Q: How does a small protein grip an exposed helix whose narrow stripe of leucines, isoleucines and valines is bordered by polar and charged side chains? That is the problem posed by the SlyX homolog from Gammaproteobacteria.

The target sequence is: MANAEITLSANNPNTNYVQQLEERVDALESRNVFQDDVIDQLSEELAAHQHEIAELKQQIQLVANRLKDTGSSSGDTDDVEPPPPHY

The starting minibinder, 68 residues long, is: SSSSGDKAILERLLRKLKRTAVKTEEKIDEAEHHSGSPPGRAKIKKLKRQKEELEKLIELTEALLEKN

The two are predicted to dock like this:
Amino acid sequence: MANAEITLSANNPNTNYVQQLEERVDALESRNVFQDDVIDQLSEELAAHQHEIAELKQQIQLVANRLKDTGSSSGDTDDVEPPPPHY
Amino acid sequence: SSSSGDKAILERLLRKLKRTAVKTEEKIDEAEHHSGSPPGRAKIKKLKRQKEELEKLIELTEALLEKN
């Protein structure tokens, strides 16, 4: 039973073609799994970095507001226009 | 001028921003070696935008330290 099944797979030209296709599909699926893992890892890093950036930005803003409140002796008329975005 | 506590807080935040920027750059380099797929490249591009935001926050923090 098992020998006949293996023999049919190995010796039939249509079975050899199907086996080659199956091997290519397996290789592509393995590459897809690896790439999915890379993408998932990148997605986790993106989320962690965005959270960290938001926390740091908030802390910087709190300190900046505190400095503005304590150092506003000459800047109470500061209608300071934000500069245009330029880098 | 501002309190020494605020300056110390800004210096601590600047160090953390710089560490995070270095980690982000290392992840970008690592990902560029491992992912060539279009979804992976899109994630790398988002990491590069996060690095750019960190660089802007570094510049802001350095300016605050210079003024105080």
């Amino acid at each position: 039973m098992a020998n006949a099944e293996i023999t049919l797979s190995a010796n039939n030209p249509n079975t050899n073609y199907v086996q080659q296709l199956e091997e290519r599909v397996d290789a592509l699926e393995s590459r897809n799994v690896f790439q999915d893992d890379v993408i998932d890892q990148l997605s986790e890093e993106l989320a962690a970095h965005q959270h960290e950036i938001a926390e740091l930005k908030q802390q910087i803003q709190l300190v900046a507001n505190r400095l503005k409140d304590t150092g506003s002796s000459s800047g109470d008329t500061d209608d300071v226009e934000p500069p245009p975005p330029h880098y | 001028s501002s309190s020494s506590g605020d300056k110390a807080i800004l210096e601590r935040l600047l160090r953390k921003l710089k560490r995070t920027a270095v980690k982000t750059e290392e992840k970008i380099d690592e990902a560029e070696h491992h992912s060539g797929s279009p979804p992976g490249r899109a994630k790398i591009k988002k990491l590069k935008r996060q690095k750019e935001e960190l660089e802007k926050l570094i510049e802001l923090t350095e300016a605050l330290l210079e003024k105080n």

A: The binder lays two helices along that stripe, and must cover its greasy surface while accommodating its polar edges. All structures and effects here come from comparing computed models, not from measurements.

Q: For the first step, judge K43R+L57I: does binding drop?

A: No, predicted binding holds steady, so the start remains the running best. Binder Arg43 keeps target Leu42 but loses lysine's contacts with Ile39 and Leu46 and its hydrogen bond to Ser43. Binder Ile57 keeps target Lys57 but loses Ile60. The contacts don't explain why these losses are tolerated.

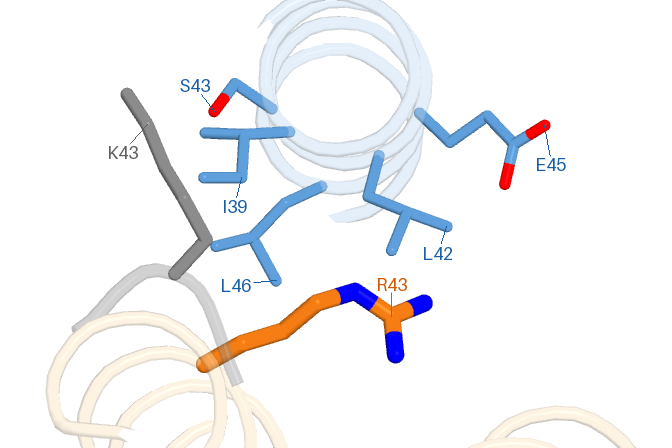
K43R is shown near target Ile39, Leu42, Ser43 and Leu46, with the old side chain gray, the new one orange and target residues blue. Only one of the repeated predictions is pictured each time, with dashes for its possible hydrogen bonds; only those that persist from model to model count as bonds in the text.

Q: Rate L17V+L64G as positive, negative or null for affinity.

A: Negative, the prediction says. Binder Val17 still meets target Leu56, but Gly64 has no side chain to replace leucine against target Ala64. Glycine may also loosen the helix, though neither mutation is isolated here.

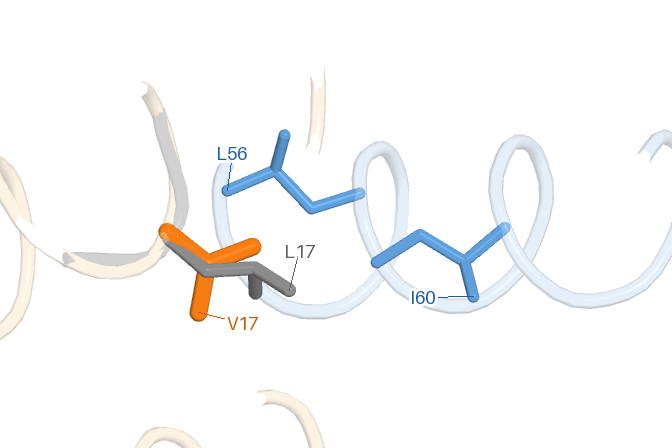
L17V is shown near target Leu56 and Ile60, with the old binder laid onto the new pose.

Q: What's T20I likely to do to binding?

A: Nothing much is predicted. Binder Thr20 hydrogen-bonds to target Glu52; isoleucine gives up that bond and rests against both His49 and Glu52. Added packing may offset the lost hydroxyl.

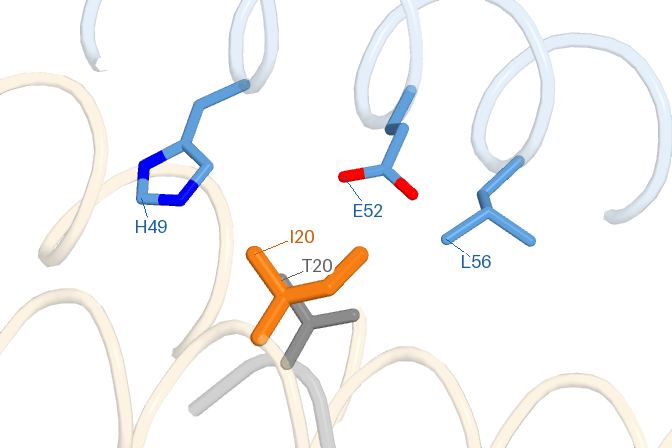
T20I is shown beside target His49, Glu52 and Leu56.

Q: What's the effect of K56E+L57F?

A: Negative, and the predicted loss is large. Binder Lys56 has no stable target contact, while Leu57 lies against target Lys57 and Ile60. The variant cannot be placed reliably, so crowding by the ring is only a guess, and the charge reversal may also matter.

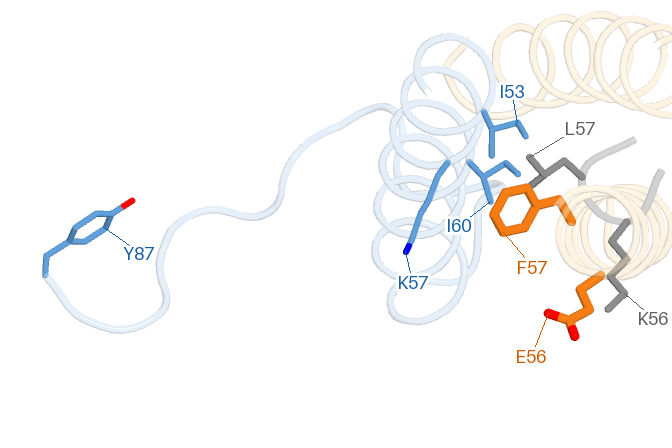
L57F and K56E are shown with target Ile53, Lys57 and Ile60.

Q: Judge L47I: does binding drop?

A: Yes, it is predicted to drop. Binder Leu47 touches target Leu46, and isoleucine keeps that contact while adding Leu42, so the contacts don't explain the decline. Branching next to the backbone may suit this helical position poorly.

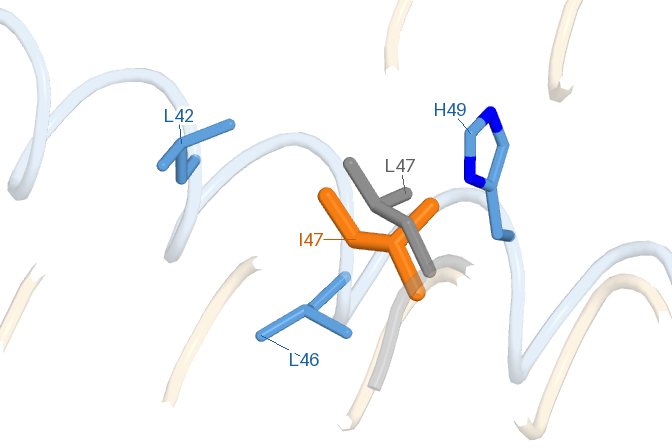
L47I is shown beside target Leu42, Leu46 and His49.

Q: How would you rate L13I for affinity?

A: Positive, by prediction, and it becomes the running best. Binder Ile13 retains leucine's contacts with target Gln59 and Ile60 and also reaches Leu56. The two side chains are the same size, so the gain plausibly comes from a shape that better fits this part of the stripe.

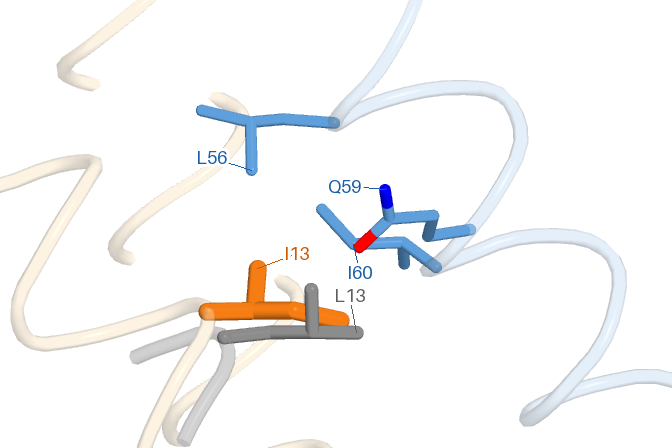
L13I is shown beside target Leu56, Gln59 and Ile60.

Q: With Ile13 carried forward, what's S35Y+E53V likely to do?

A: It is expected to diminish binding greatly, and no dependable bound arrangement emerges. In the running best, the binder's loop residue Ser35 hydrogen-bonds to target Gln35, while binder Glu53 touches target Ile53 and forms a salt bridge with Lys57. Valine cannot make that bridge, but either mutation could be responsible.

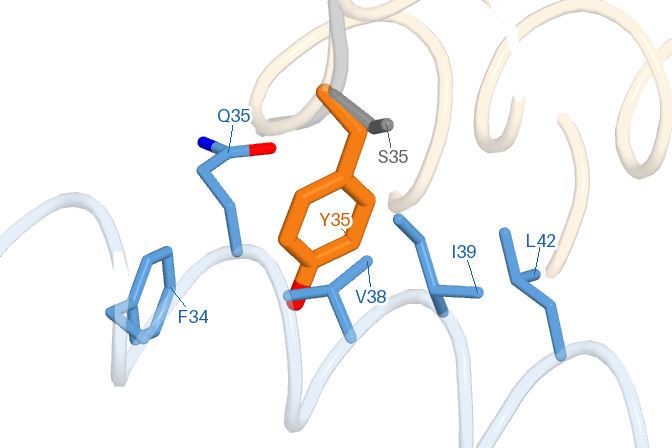
S35Y is shown near target Phe34, Gln35 and Val38, with the variant laid onto the earlier pose.

Q: What does L57H do to binding?

A: Negative, sharply so in the prediction. Binder Leu57 covers target Ile60 and Lys57, and with histidine there the binder's placement becomes uncertain. A polar ring probably substitutes poorly for an aliphatic chain here. That fits the tolerated pair containing Ile57, while the Phe57 pair suggests ring shape matters too.

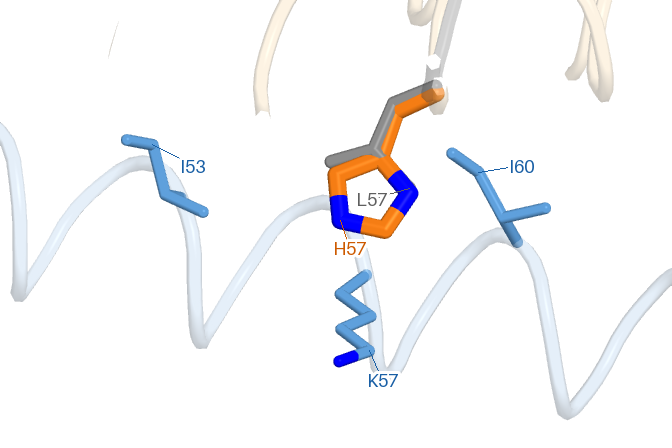
L57H is shown near target Ile53, Lys57 and Ile60, with the variant laid onto the earlier pose.

Q: Judge I13F+L64A: does binding drop?

A: Yes, predicted binding drops steeply, leaving no trustworthy contacts to inspect. Phenylalanine may overfill the space binder Ile13 occupies beside target Leu56, Gln59 and Ile60. Alanine may fall short of target Ala64, which binder Leu64 reaches. Their effects can't be separated.

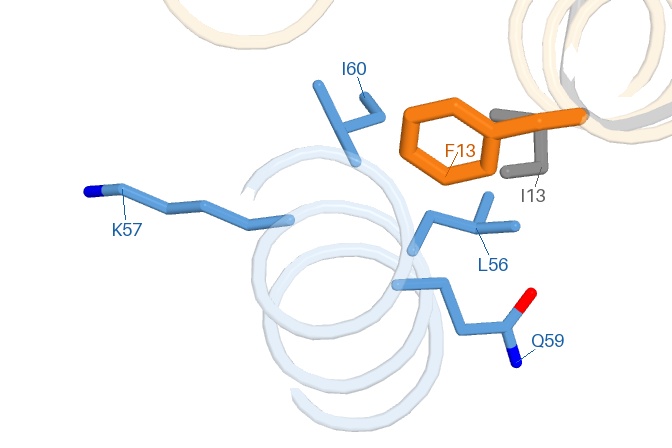
I13F is shown near target Leu56, Gln59 and Ile60, with the variant laid onto the earlier pose.

Q: Is K27Y+E53K positive, negative or null for affinity?

A: Strongly negative in the model, which finds no convincing complex. Binder Lys27 ordinarily hydrogen-bonds to target Gln41 and touches Leu42, where a rigid ring may fit badly. Reversing binder Glu53's charge could also turn attraction to target Lys57 into repulsion.

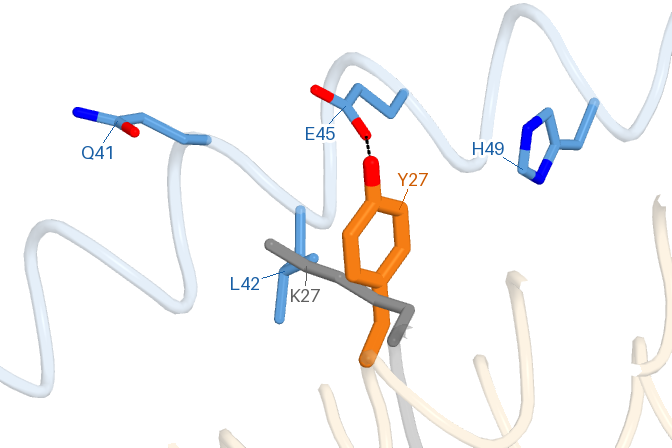
K27Y is shown beside target Gln41, Leu42 and Glu45.

Q: What's N68V likely to do to binding?

A: Likely nothing, according to the prediction. The binder's last residue leans on target Leu67 as either asparagine or valine, so extra hydrophobicity seems to buy little at this tip.

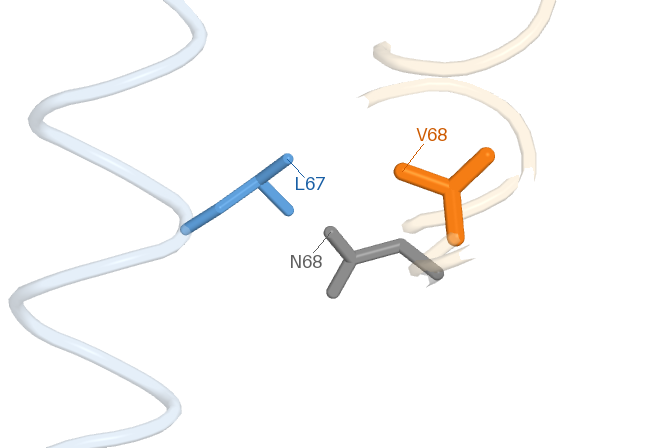
N68V is shown beside target Leu67.

Q: What's the effect of K46Y?

A: Negative, by a wide predicted margin. Binder Lys46, on the second helix, lies against target Leu46, presumably using its flexible hydrocarbon stem. Tyrosine may be too bulky to do likewise, but the variant's placement is too uncertain to tell.

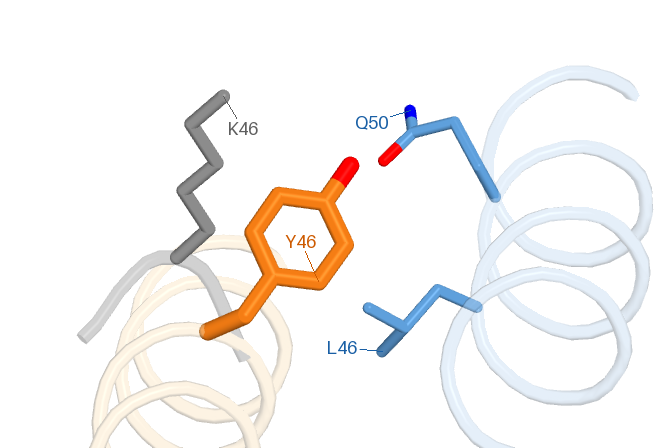
K46Y is shown beside target Leu46 and Gln50.

Q: Judge K27N: does binding drop?

A: No, predicted binding climbs, and Asn27 joins Ile13 in the running best. This first-helix position keeps touching target Leu42 and trades a hydrogen bond to Gln41 for one to Glu45. A short amide may suit this polar edge because it has less flexibility to lose than lysine. Binder His34 also gains contact with target Val38.

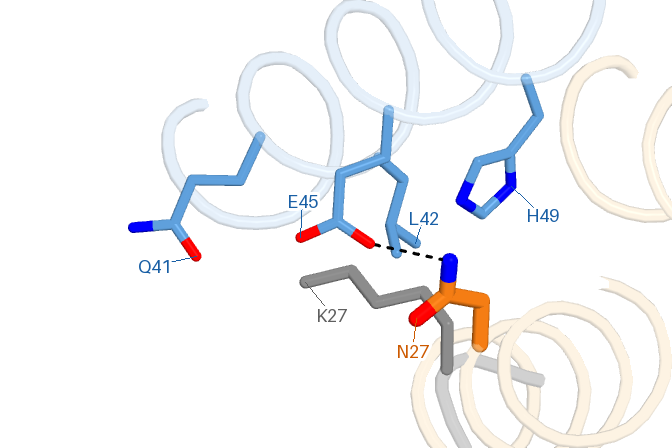
K27N is shown beside target Gln41, Leu42 and Glu45.

Q: Rate K43Y+L64V for affinity.

A: Negative, as modelled. Binder position 43 exchanges its hydrogen bond to target Ser43 for packing against Leu42 and Leu46, while binder Val64 still reaches target Ala64. Elsewhere, binder Thr20 loses its bond to target Glu52 and its contact with His49. The pair may shift how the helices sit.

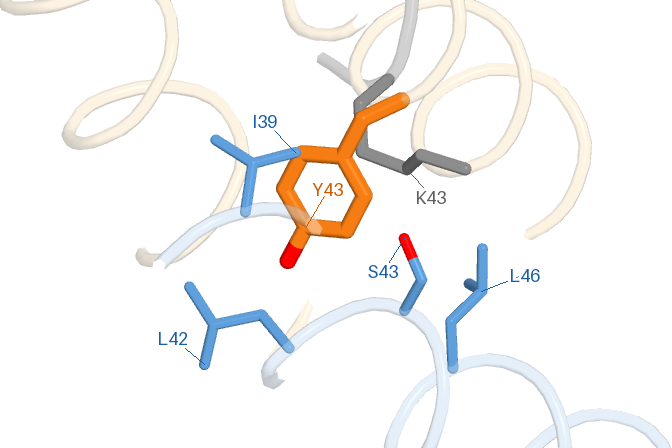
K43Y is shown beside target Leu42, Ser43 and Leu46.

Q: What's S3R+T20I likely to do?

A: Likely nothing to predicted binding. Binder Ser3 has no lasting contact, and arginine only grazes target Leu67 and Thr70. Binder Ile20 sacrifices the hydrogen bond to target Glu52 while packing against His49, Glu52 and Ile53, apparently another even trade.

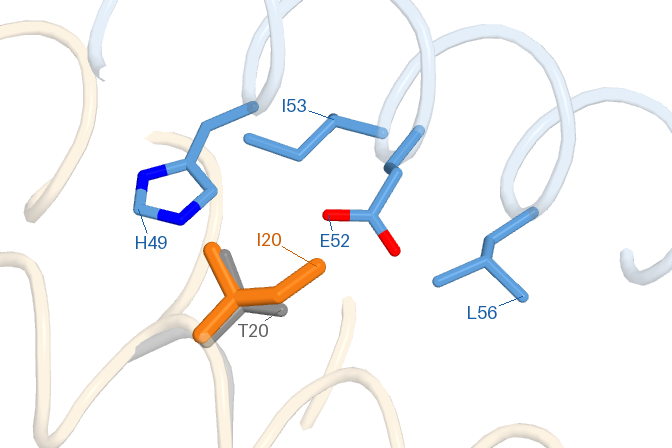
T20I is shown beside target His49, Glu52 and Ile53.

Q: What's the effect of H34Y+K43L?

A: Positive, the model predicts, and both mutations enter the running best. Binder His34 touches target Phe34 and Val38 and makes a backbone hydrogen bond to Gln35; Tyr34 instead lies across Gln35, Val38 and Ile39. Binder Leu43 drops lysine's bond to target Ser43 but covers Ile39, Leu42 and Ser43. Together they plausibly bury the patch around target Ile39 better, though neither can take sole credit.

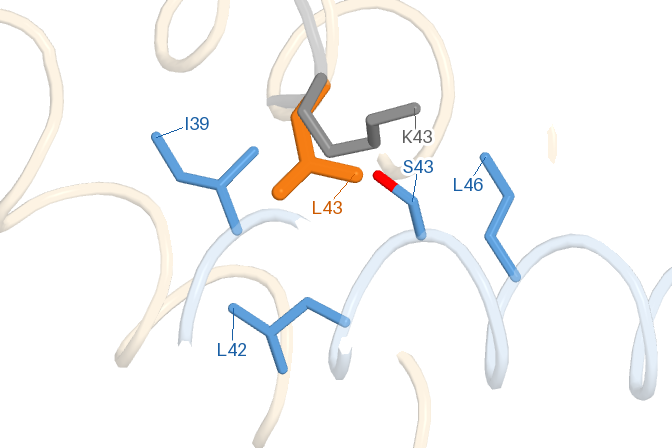
K43L is shown beside target Ile39, Leu42 and Ser43.

Q: Judge Q50Y: does binding drop?

A: Yes, it drops in the prediction. Binder Gln50 hydrogen-bonds to target Gln50 and the backbone of Leu46. Tyrosine packs more widely and bonds to target His49's backbone instead, but the bonds from binder Thr20 to target Glu52 and from binder Glu53 to target Gln50 disappear. The ring seems to disrupt a useful polar network.

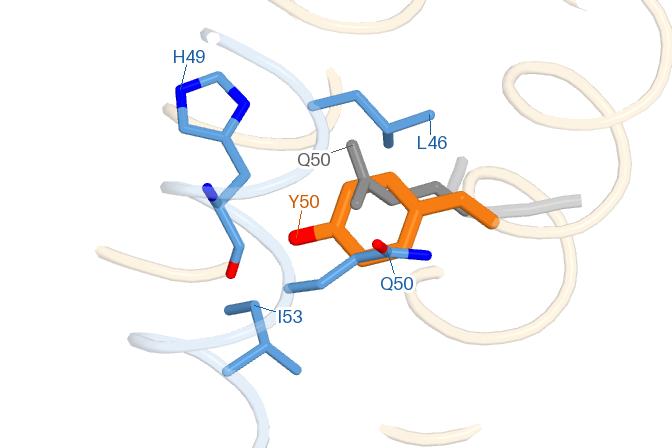
Q50Y is shown beside target Leu46, His49, Gln50 and Ile53.

Q: Rate K23D as positive, negative or null.

A: Null is the prediction. Binder Lys23 rests against target His49, which aspartate only brushes. Since even a charge reversal is tolerated, this contact probably contributes little.

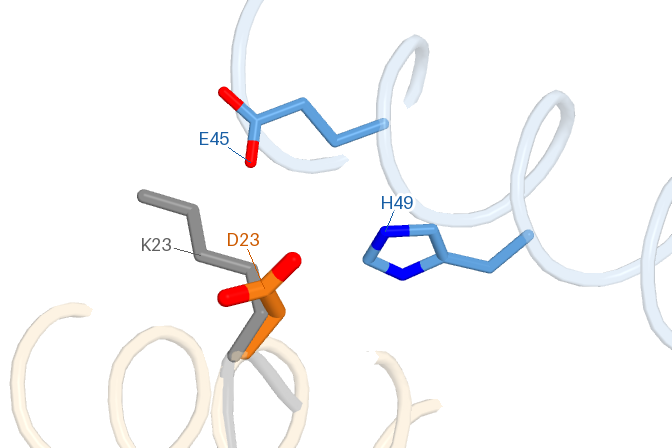
K23D is shown beside target Glu45 and His49.

Q: What's S3R+T20I likely to do now that the binder carries Tyr34 and Leu43?

A: Again, no real change in binding is expected. Binder Arg3, like serine, finds no stable partner, and Ile20 once more swaps the hydrogen bond to target Glu52 for packing across His49, Glu52 and Ile53. Neither mutation is kept.

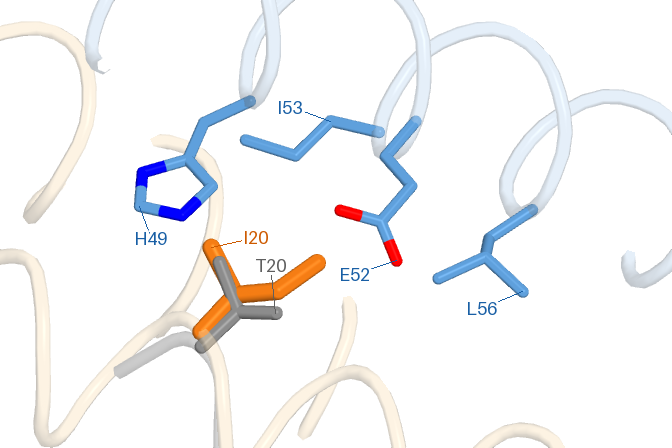
T20I is shown with target His49, Glu52, Ile53 and Leu56.

Q: Which design comes out best overall?

A: The one carrying L13I+K27N+H34Y+K43L, which is predicted to bind far better than the start and has a confidently modelled interface.

Its sequence is: SSSSGDKAILERILRKLKRTAVKTEENIDEAEHYSGSPPGRALIKKLKRQKEELEKLIELTEALLEKN

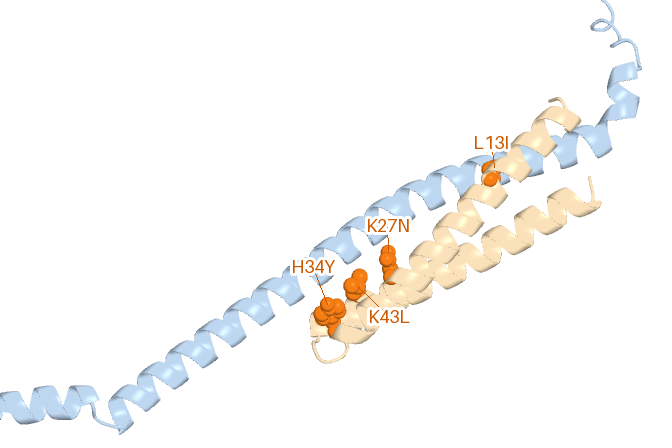
The final complex is shown with the target pale blue, the binder pale orange and the side chains that differ from the start as orange spheres.

Q: So what does this target want from a binder?

A: The predictions favor closely fitted hydrophobic side chains along the stripe. Binder Ile13 and Leu57 flank target Ile60, Leu47 meets target Leu46, and the Tyr34 and Leu43 pair covers target Ile39. At the polar edges they favor amides: binder Asn27 bonds to target Glu45, and binder Gln50 to target Gln50 and the Leu46 backbone. Binder Glu53 and Leu64 look worth keeping, although their replacements appear only in pairs.

They disfavor tyrosine at binder positions 46 and 50, isoleucine at 47, and histidine, perhaps any ring, at 57, while the changes at 3, 20, 23 and 68 make little difference. Touching more of the target is not enough in these models: a side chain apparently has to match the local shape and spare the polar network in the middle.